The starting design is a 66-residue minibinder, four strands and a helix, set against a VRR-NUC domain protein from Rhodobacterales.

Target sequence: MNRVDRESPIQIQIVEYLRSVLPAGCMVHHCKNEINKRGKGIAIELAKAKRKGAITGFPDLLVLNYANVGPCFFEVKAEGNYATDTQKEVHEQLRALGYRVAVVRSVEDVRESLRKWAVGTREITSNWRSVGEIAAEMVKGQKDE

Starting binder sequence: MELLKAEMEDLPGGTKLFRLWWRNEDTGNEFLLKIFVFKSGEPSFVFRGATESDSEKVLRILRERQ

The predicted pose of the binder on its target:
């Protein structure tokens, strides 16, 4: 009884991007709040998780940067999906504490959030319009040895 | 400068990721270049394990292929 999980592939790529572009020593952590049970057991497990300190609706990703930059949070959604009311309430609480939170659906959304927040990255940017075609040619040129 | 391997991956949301592994033949240093090409066509370059000289040489090679 598994649903189609469109969020996991997106989240994996976002984590890979963040780990590629953030300075050495920064951490990207998945805040695991999911309950995998279904049926009559889920209410018991949810209550237990809350007693252990889980927060329903907490963002998917925590980014820990150097202290002078501070942490930020990402809620990952598949295209066409939106943060739930519970998630929005948690996001507002995090923002009220002074933290940065964004809902993201792609690596591009993450990149735009980092720029908006002035979080420094190791990226070299350019208006180099043809580099994708050049890189594609290099991929095609690879030979089997 | 020697290209060891090149791969492309389509990311969700329309971004393409290229991974190019290089070796500097003069120093023996091996390193990775990631190129993120966003839907707009705008690229970002991220080097892992490259010196400044390595990255300058690779970027020149790529520009010369334009």
């Amino acid at each position: 009884m598994n649903r189609v999980d469109r969020e996991s592939p997106i989240q994996i790529q976002i984590v890979e991007y963040l780990r590629s572009v953030l300075p050495a020593g920064c951490m990207v952590h998945h805040c695991k709040n999911e309950i995998n049970k279904r049926g009559k057991g889920i209410a018991i497990e949810l209550a237990k998780a809350k007693r252990k300190g889980a927060i329903t609706g907490f963002p998917d990703l925590l980014v820990l940067n150097y202290a002078n930059v501070g942490p930020c949070f990402f809620e990952v959604k598949a295209e066409g999906n939106y943060a739930t009311d519970t998630q929005k309430e948690v996001h507002e609480q995090l923002r009220a504490l002074g933290y940065r939170v964004a809902v993201v659906r792609s690596v591009e959304d993450v990149r735009e959030s980092l720029r908006k927040w002035a979080v420094g990255t190791r990226e070299i940017t350019s208006n180099w319009r043809s580099v994708g075609e050049i890189a594609a040619e290099m991929v095609k040129g690879q030979k089997d040895e | 400068m020697e290209l060891l391997k090149a791969e492309m991956e389509d990311l969700p949301g329309g971004t393409k990721l290229f991974r190019l592994w290089w070796r500097n033949e003069d120093t023996g240093n091996e390193f990775l270049l990631k190129i993120f090409v966003f839907k707009s066509g705008e690229p970002s370059f991220v080097f892992r394990g490259a010196t400044e000289s390595d990255s300058e040489k690779v970027l020149r090679i790529l520009r010369e292929r334009q």

The binder's fourth strand pairs with a target strand through a backbone hydrogen bond between binder Phe45 and target Ile124. Its sheet and helix cover target Trp128 and the helical face from Val131 to Val139, while binder Arg19 and Lys34 form salt bridges with target Glu16. All structures here are predictions, and every change in binding is calculated from them rather than measured.

## Mutant 1: Phe18Ser

Phe18Ser is strongly disfavored by the calculation. In the starting design, this second-strand ring lies across target Gly132, Ala135, Ala136 and Val139, whereas serine only grazes Ala135. Such small helix residues probably leave a shallow surface that needs a large side chain to cover it.

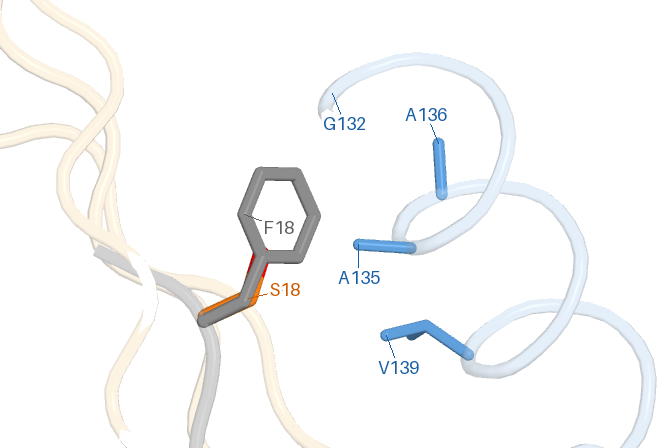
Phe18Ser beside target Gly132, Ala135, Ala136 and Val139, with the old side chain gray, the new one orange and target residues blue. In every panel, a dashed line is a polar contact in that particular model; a bond that most other predictions lack is treated as absent in the text.

## Mutant 2: Met8Glu and Glu42Asp

Met8Glu with Glu42Asp is favored, and both mutations are carried forward. Binder position 8 keeps its contact with target Val139. On the fourth strand, the shorter Asp42 trades salt bridges with target Arg111 and Arg115 for a backbone hydrogen bond to Arg111 and contact with Ser126. This mutant alone cannot apportion the gain.

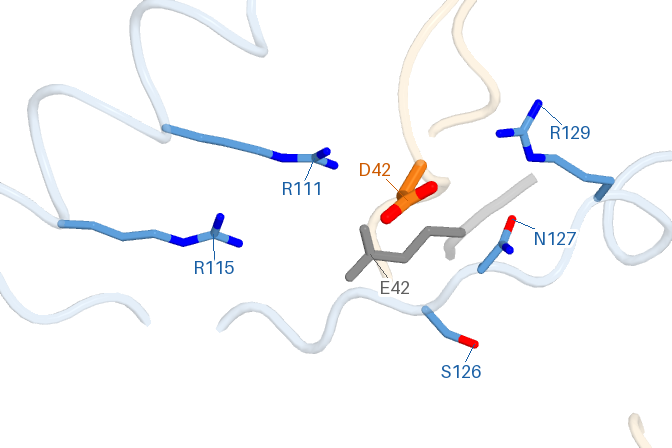
Glu42Asp near target Arg111, Arg115 and Ser126.

## Mutant 3: Phe36Arg and Arg63Glu

With Phe36Arg and Arg63Glu, the model finds binding less likely than for the best design so far. Phe36, on the third strand, touches target Glu16, Tyr17 and Ser20, of which arginine retains only Tyr17. Helix position 63 still meets target Trp128. Lost aromatic packing is a plausible cause, though either mutation may contribute.

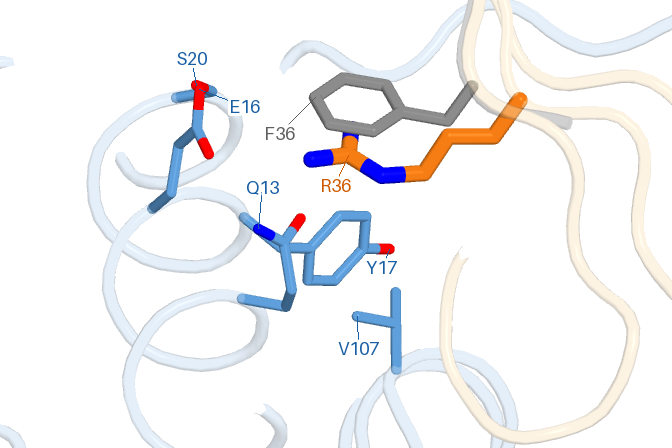
Phe36Arg beside target Glu16, Tyr17 and Ser20.

## Mutant 4: Asp10Pro

The calculation disfavors Asp10Pro. Neither residue makes a lasting contact with the target, so direct contacts do not explain the result. Proline lacks an amide hydrogen and may distort the binder's first strand.

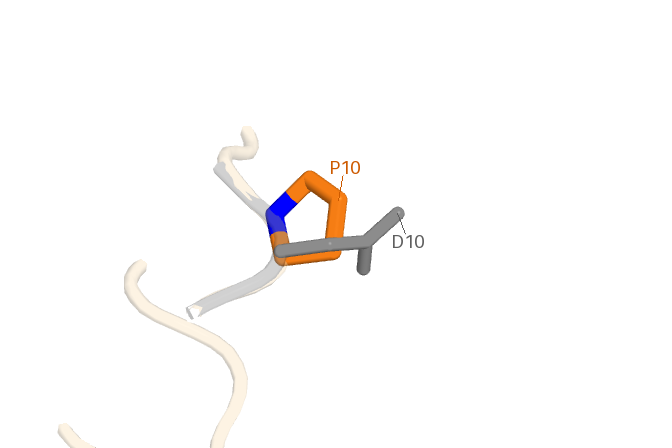
Asp10Pro, with the old binder laid onto the new pose and no target residue close enough to draw.

## Mutant 5: Pro43Trp

Pro43Trp makes the design much less likely to bind, by the model. The fourth-strand proline rests against target Trp128 and Val131. Tryptophan keeps both, reaches target Thr125 and Ser126, and hydrogen bonds to the Trp128 backbone. Its bulk may nonetheless unsettle the surrounding fit, since binder Phe18 loses target Gly132 and binder Gln66 loses target Ile134.

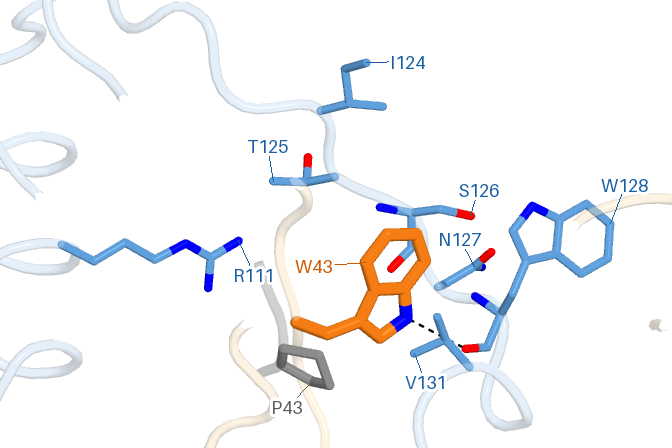
Pro43Trp among target Thr125, Ser126, Trp128 and Val131.

## Mutant 6: Leu3Phe and Phe47Arg

Together, Leu3Phe and Phe47Arg are strongly disfavored. Binder position 3 meets target Met138 either way, but Arg47 hardly reaches target Ile124, which the phenylalanine covered. A charge probably suits that aliphatic partner poorly, although the two mutations are not tested separately.

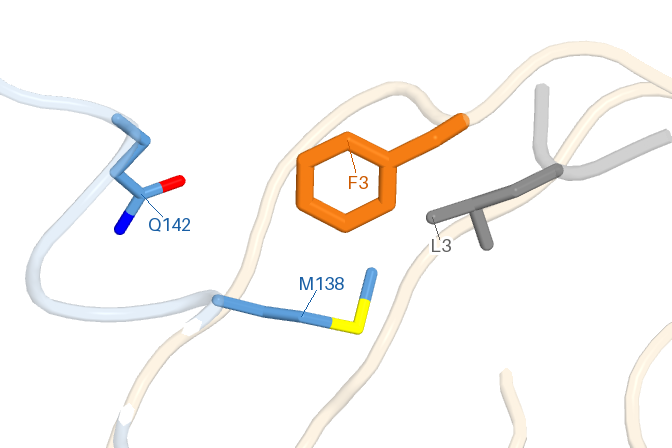
Leu3Phe near target Met138 and Gln142.

## Mutant 7: Pro43Ala

The model rates Pro43Ala far less likely to bind. Alanine gains a main-chain hydrogen bond with target Ser126 but gives up the packing against Trp128 and Val131. The new bond apparently cannot replace the nonpolar contact or rigidity of the proline ring.

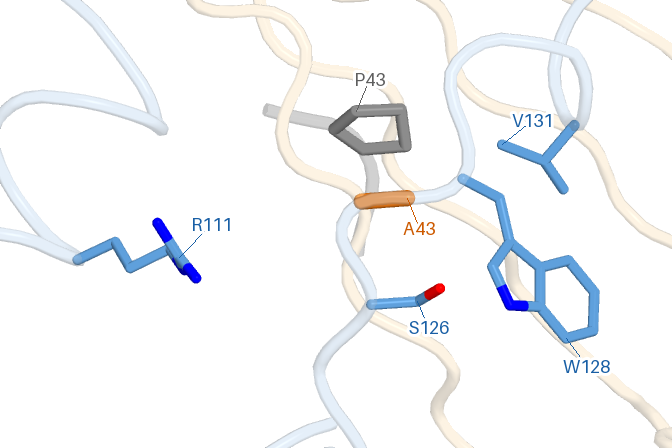
Pro43Ala beside target Ser126, Trp128 and Val131.

## Mutant 8: Asp42Glu

Asp42Glu, a reversion that leaves binder Glu8 in place, is disfavored. Glutamate recovers the salt bridges with target Arg111 and Arg115 but loses the backbone hydrogen bond to Arg111 and the contact with Ser126. This suggests that aspartate contributed to the gain in mutant 2.

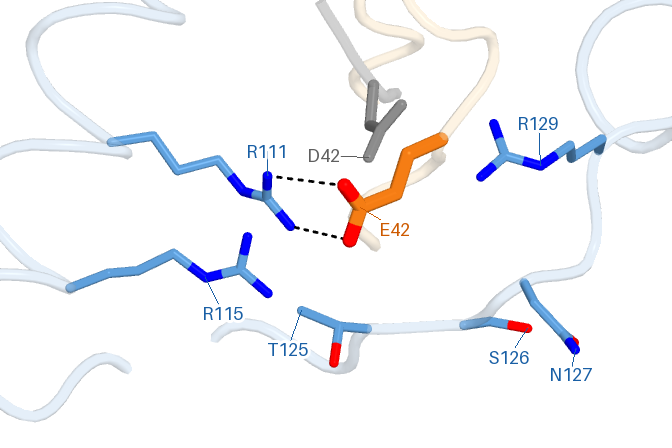
Asp42Glu near target Arg111, Arg115 and Ser126.

## Mutant 9: Gln66Arg

Gln66Arg leaves predicted binding about unchanged and is not kept. The binder's terminal glutamine hydrogen bonds to target Trp128 and touches Ile134, while arginine finds no stable partner. These contacts seem dispensable, or are offset by new hydrogen bonds between binder Ser40 and target Glu108.

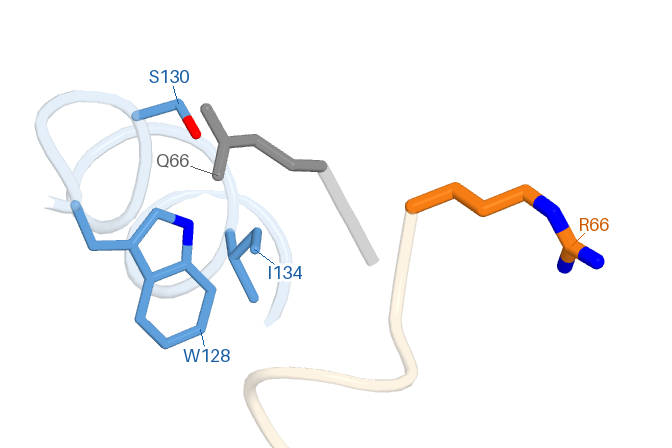
Gln66Arg near target Trp128, Ser130 and Ile134.

## Mutant 10: Phe36Ser

Phe36Ser is heavily disfavored by the calculation. Serine holds none of the ring's contacts with target Glu16, Tyr17 and Ser20. In agreement with mutant 3, this target helix appears to need a broad nonpolar side chain against it.

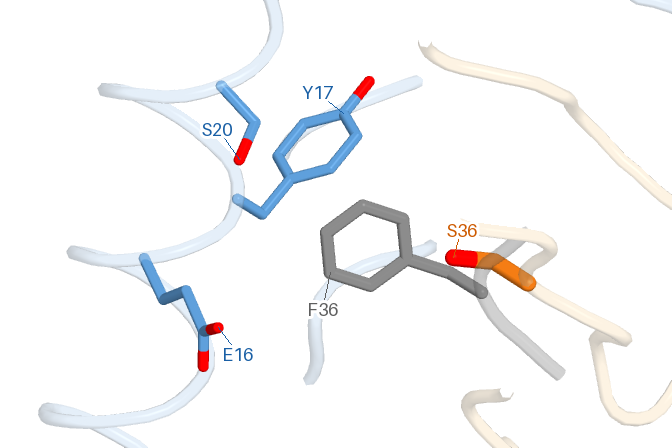
Phe36Ser opposite target Glu16, Tyr17 and Ser20.

## Mutant 11: Val46Phe

Binding becomes much less likely in the model with Val46Phe. Valine lies against target Glu123, whereas the ring meets target Ser20 instead. A compact, β-branched residue may better support the adjacent strand pairing.

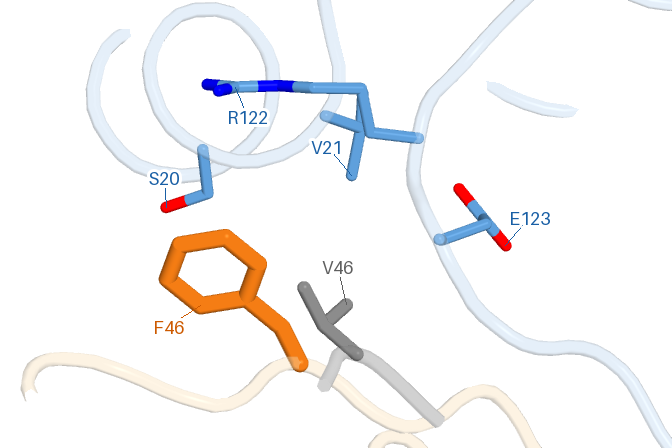
Val46Phe near target Ser20 and Glu123.

## Mutant 12: Arg65Leu and Gln66Tyr

The calculation strongly disfavors Arg65Leu combined with Gln66Tyr. At the end of the binder helix, leucine keeps target Ile134 but loses Met138. Tyrosine touches target Ser130 and Ile134 while abandoning Trp128. Because mutant 9 tolerates losing that Trp128 contact, suspicion falls on the shorter leucine or the bulkier tyrosine, with neither isolated.

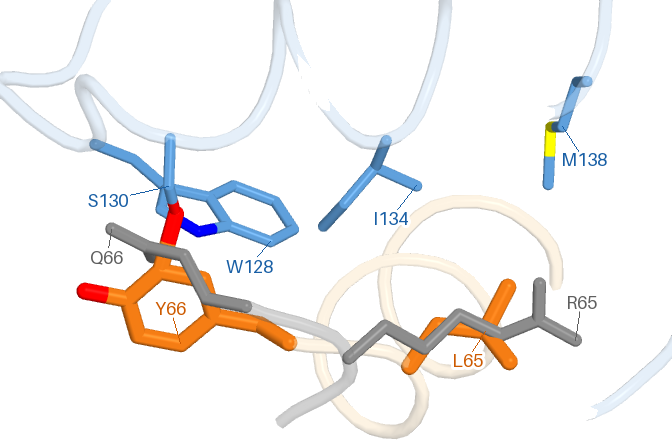
Arg65Leu and Gln66Tyr beside target Trp128, Ser130, Ile134 and Met138.

## Mutant 13: Ile35Val

Ile35Val is strongly disfavored. The third-strand isoleucine sits against target Val131, which valine, one carbon smaller, only brushes. A gap in the hydrophobic packing may be responsible, though the penalty is large for so small a change in contact.

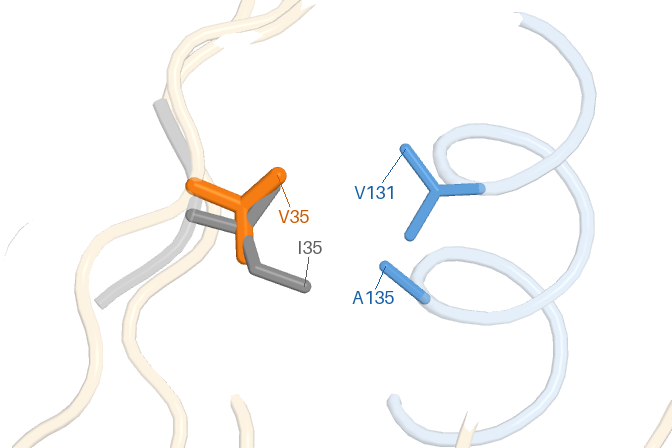
Ile35Val near target Val131 and Ala135.

## Mutant 14: Pro12Val

Pro12Val makes binding more likely, by the model, and joins Glu8 and Asp42 in the best design so far. The loop proline touches target Pro9 and Ile12; valine instead meets target Ile10 and hydrogen bonds through its backbone to Gln13. Removing proline's constraint plausibly lets the loop settle against this helix.

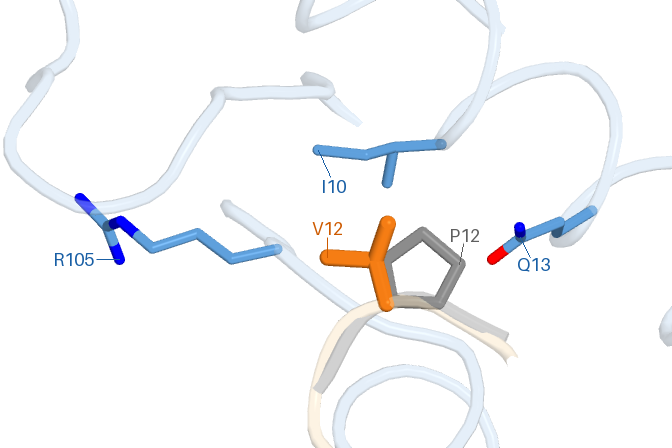
Pro12Val near target Ile10, Gln13 and Arg105, with the old binder laid onto the new pose.

## Mutant 15: Ser44Ala

The calculation is essentially indifferent to Ser44Ala, so serine stays. Alanine loses the hydrogen bond to target Glu123 but still lies against it. That bond may be worth little, or a new backbone bond between binder Pro43 and target Ser126 may compensate.

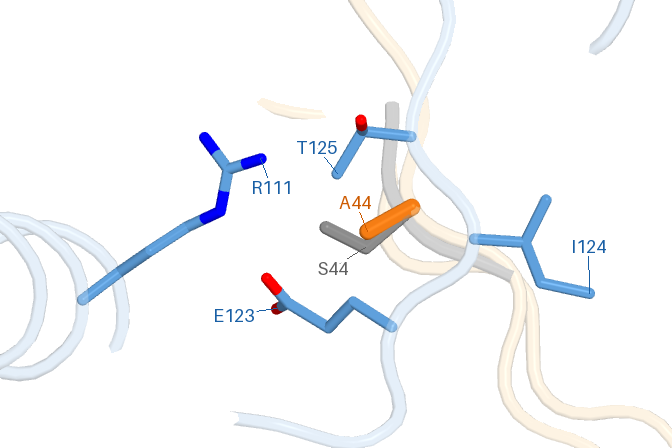
Ser44Ala beside target Arg111, Glu123 and Ile124.

## Mutant 16: Val12Gln and Phe18Gln

Val12Gln with Phe18Gln is disfavored. Binder position 12 preserves its contacts with target Ile10 and Gln13. Gln18 still covers target Ala135 and Ala136 and hydrogen bonds to the Gly132 backbone, but misses Val139. Reduced nonpolar coverage would fit mutant 1, though the loop mutation may share the cost.

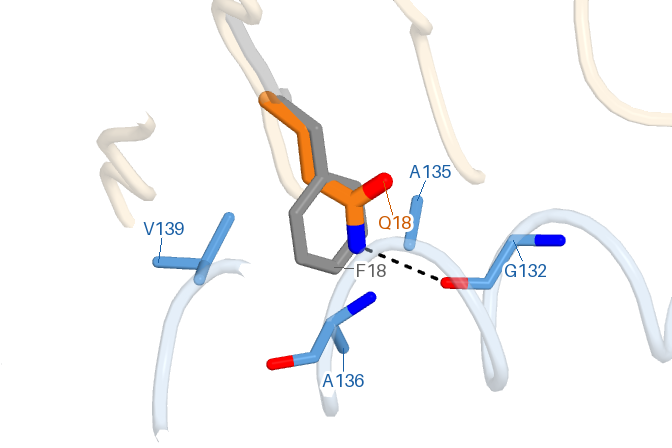
Phe18Gln beside target Gly132, Ala135, Ala136 and Val139.

## Mutant 17: Asp42Glu

Repeated with binder Val12 present, Asp42Glu is neither favored nor disfavored, and aspartate is retained. Here Asp42 contacts target Arg111, Ser126 and Asn127 and forms a salt bridge with Arg129; glutamate bridges to Arg111 and Arg115 instead. Either acid finds an arginine, so aspartate's earlier advantage seems to depend on context.

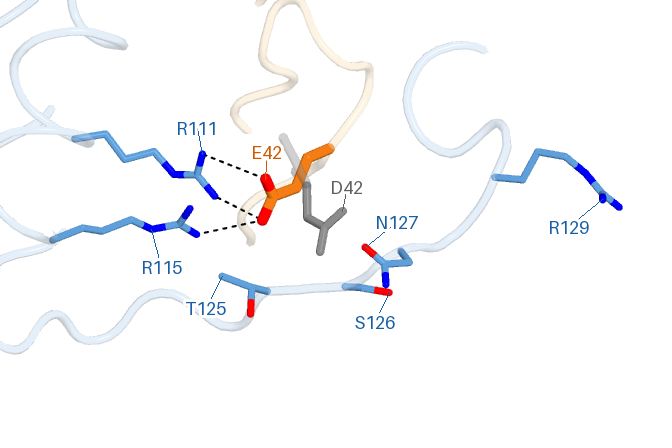
Asp42Glu among target Arg111, Arg115 and Arg129.

## Mutant 18: Pro43Tyr

Pro43Tyr leaves the design far less likely to bind in the model. Tyrosine keeps target Trp128 and Val131 and adds hydrogen bonds to Ser126 and the Trp128 backbone, while binder Asp42 loses target Ser126. With alanine and tryptophan also disfavored, proline's shape and backbone restraint probably matter more than added contacts.

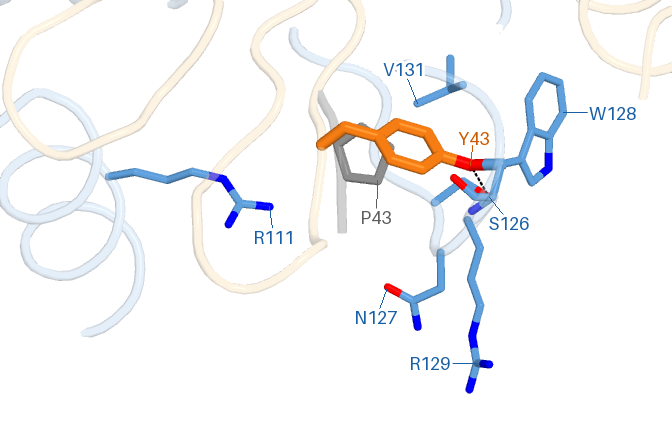
Pro43Tyr among target Ser126, Asn127, Trp128 and Val131.

## Mutant 19: Leu20Phe

Leu20Phe is favored by the calculation and is kept. The second-strand leucine scarcely reaches target Met138, whereas phenylalanine spans Ala135, Met138 and Val139. Fuller coverage of this hydrophobic helix apparently outweighs the contacts lost nearby, including that of binder Ile35 with target Val131.

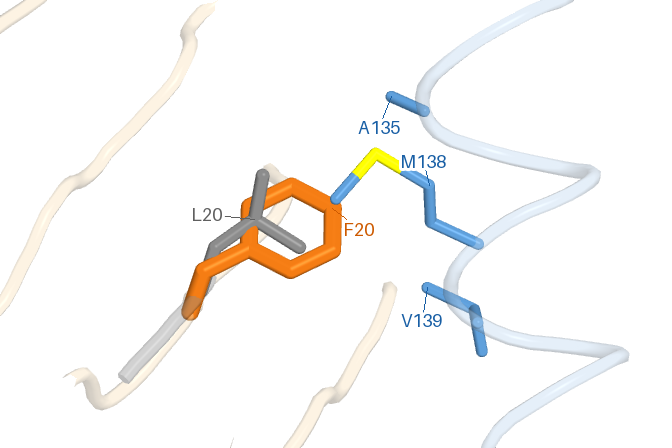
Leu20Phe beside target Ala135, Met138 and Val139.

## The resulting design and the target's preferences

The best design overall carries Met8Glu, Pro12Val, Leu20Phe and Glu42Asp. By the model it is far more likely to bind than the starting design, and its interface is predicted with confidence.

Final binder sequence: MELLKAEEEDLVGGTKLFRFWWRNEDTGNEFLLKIFVFKSGDPSFVFRGATESDSEKVLRILRERQ

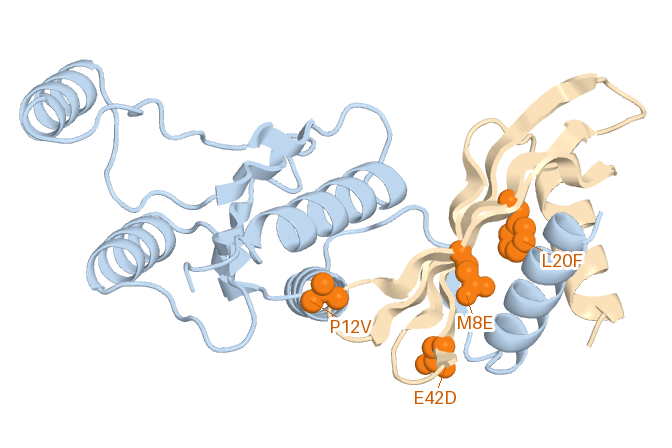
The whole final complex, with the target pale blue, the binder pale orange and side chains that differ from the start as orange spheres.

The predictions favor hydrophobic coverage of the target's helices: phenylalanines at binder positions 18 and 20 over target Ala135 and Val139, and another at 36 against target Tyr17 and Ser20. Isoleucine is preferred to valine at binder position 35, and valine to proline at 12. Around the strand pairing made by binder Phe45, they favor proline at 43, valine at 46 and probably a nonpolar ring at 47. Aspartate at binder position 42 matches or betters glutamate beside the target's arginines, while positions 44 and 66 each tolerate losing a hydrogen bond.

The predictions argue against small or polar replacements for the aromatic anchors, proline at binder position 10, and changing the last two residues together to leucine and tyrosine. Extra bulk is favored at binder position 20, where the original side chain falls short of the target, but disfavored at 43 and 46, where compact residues already meet it.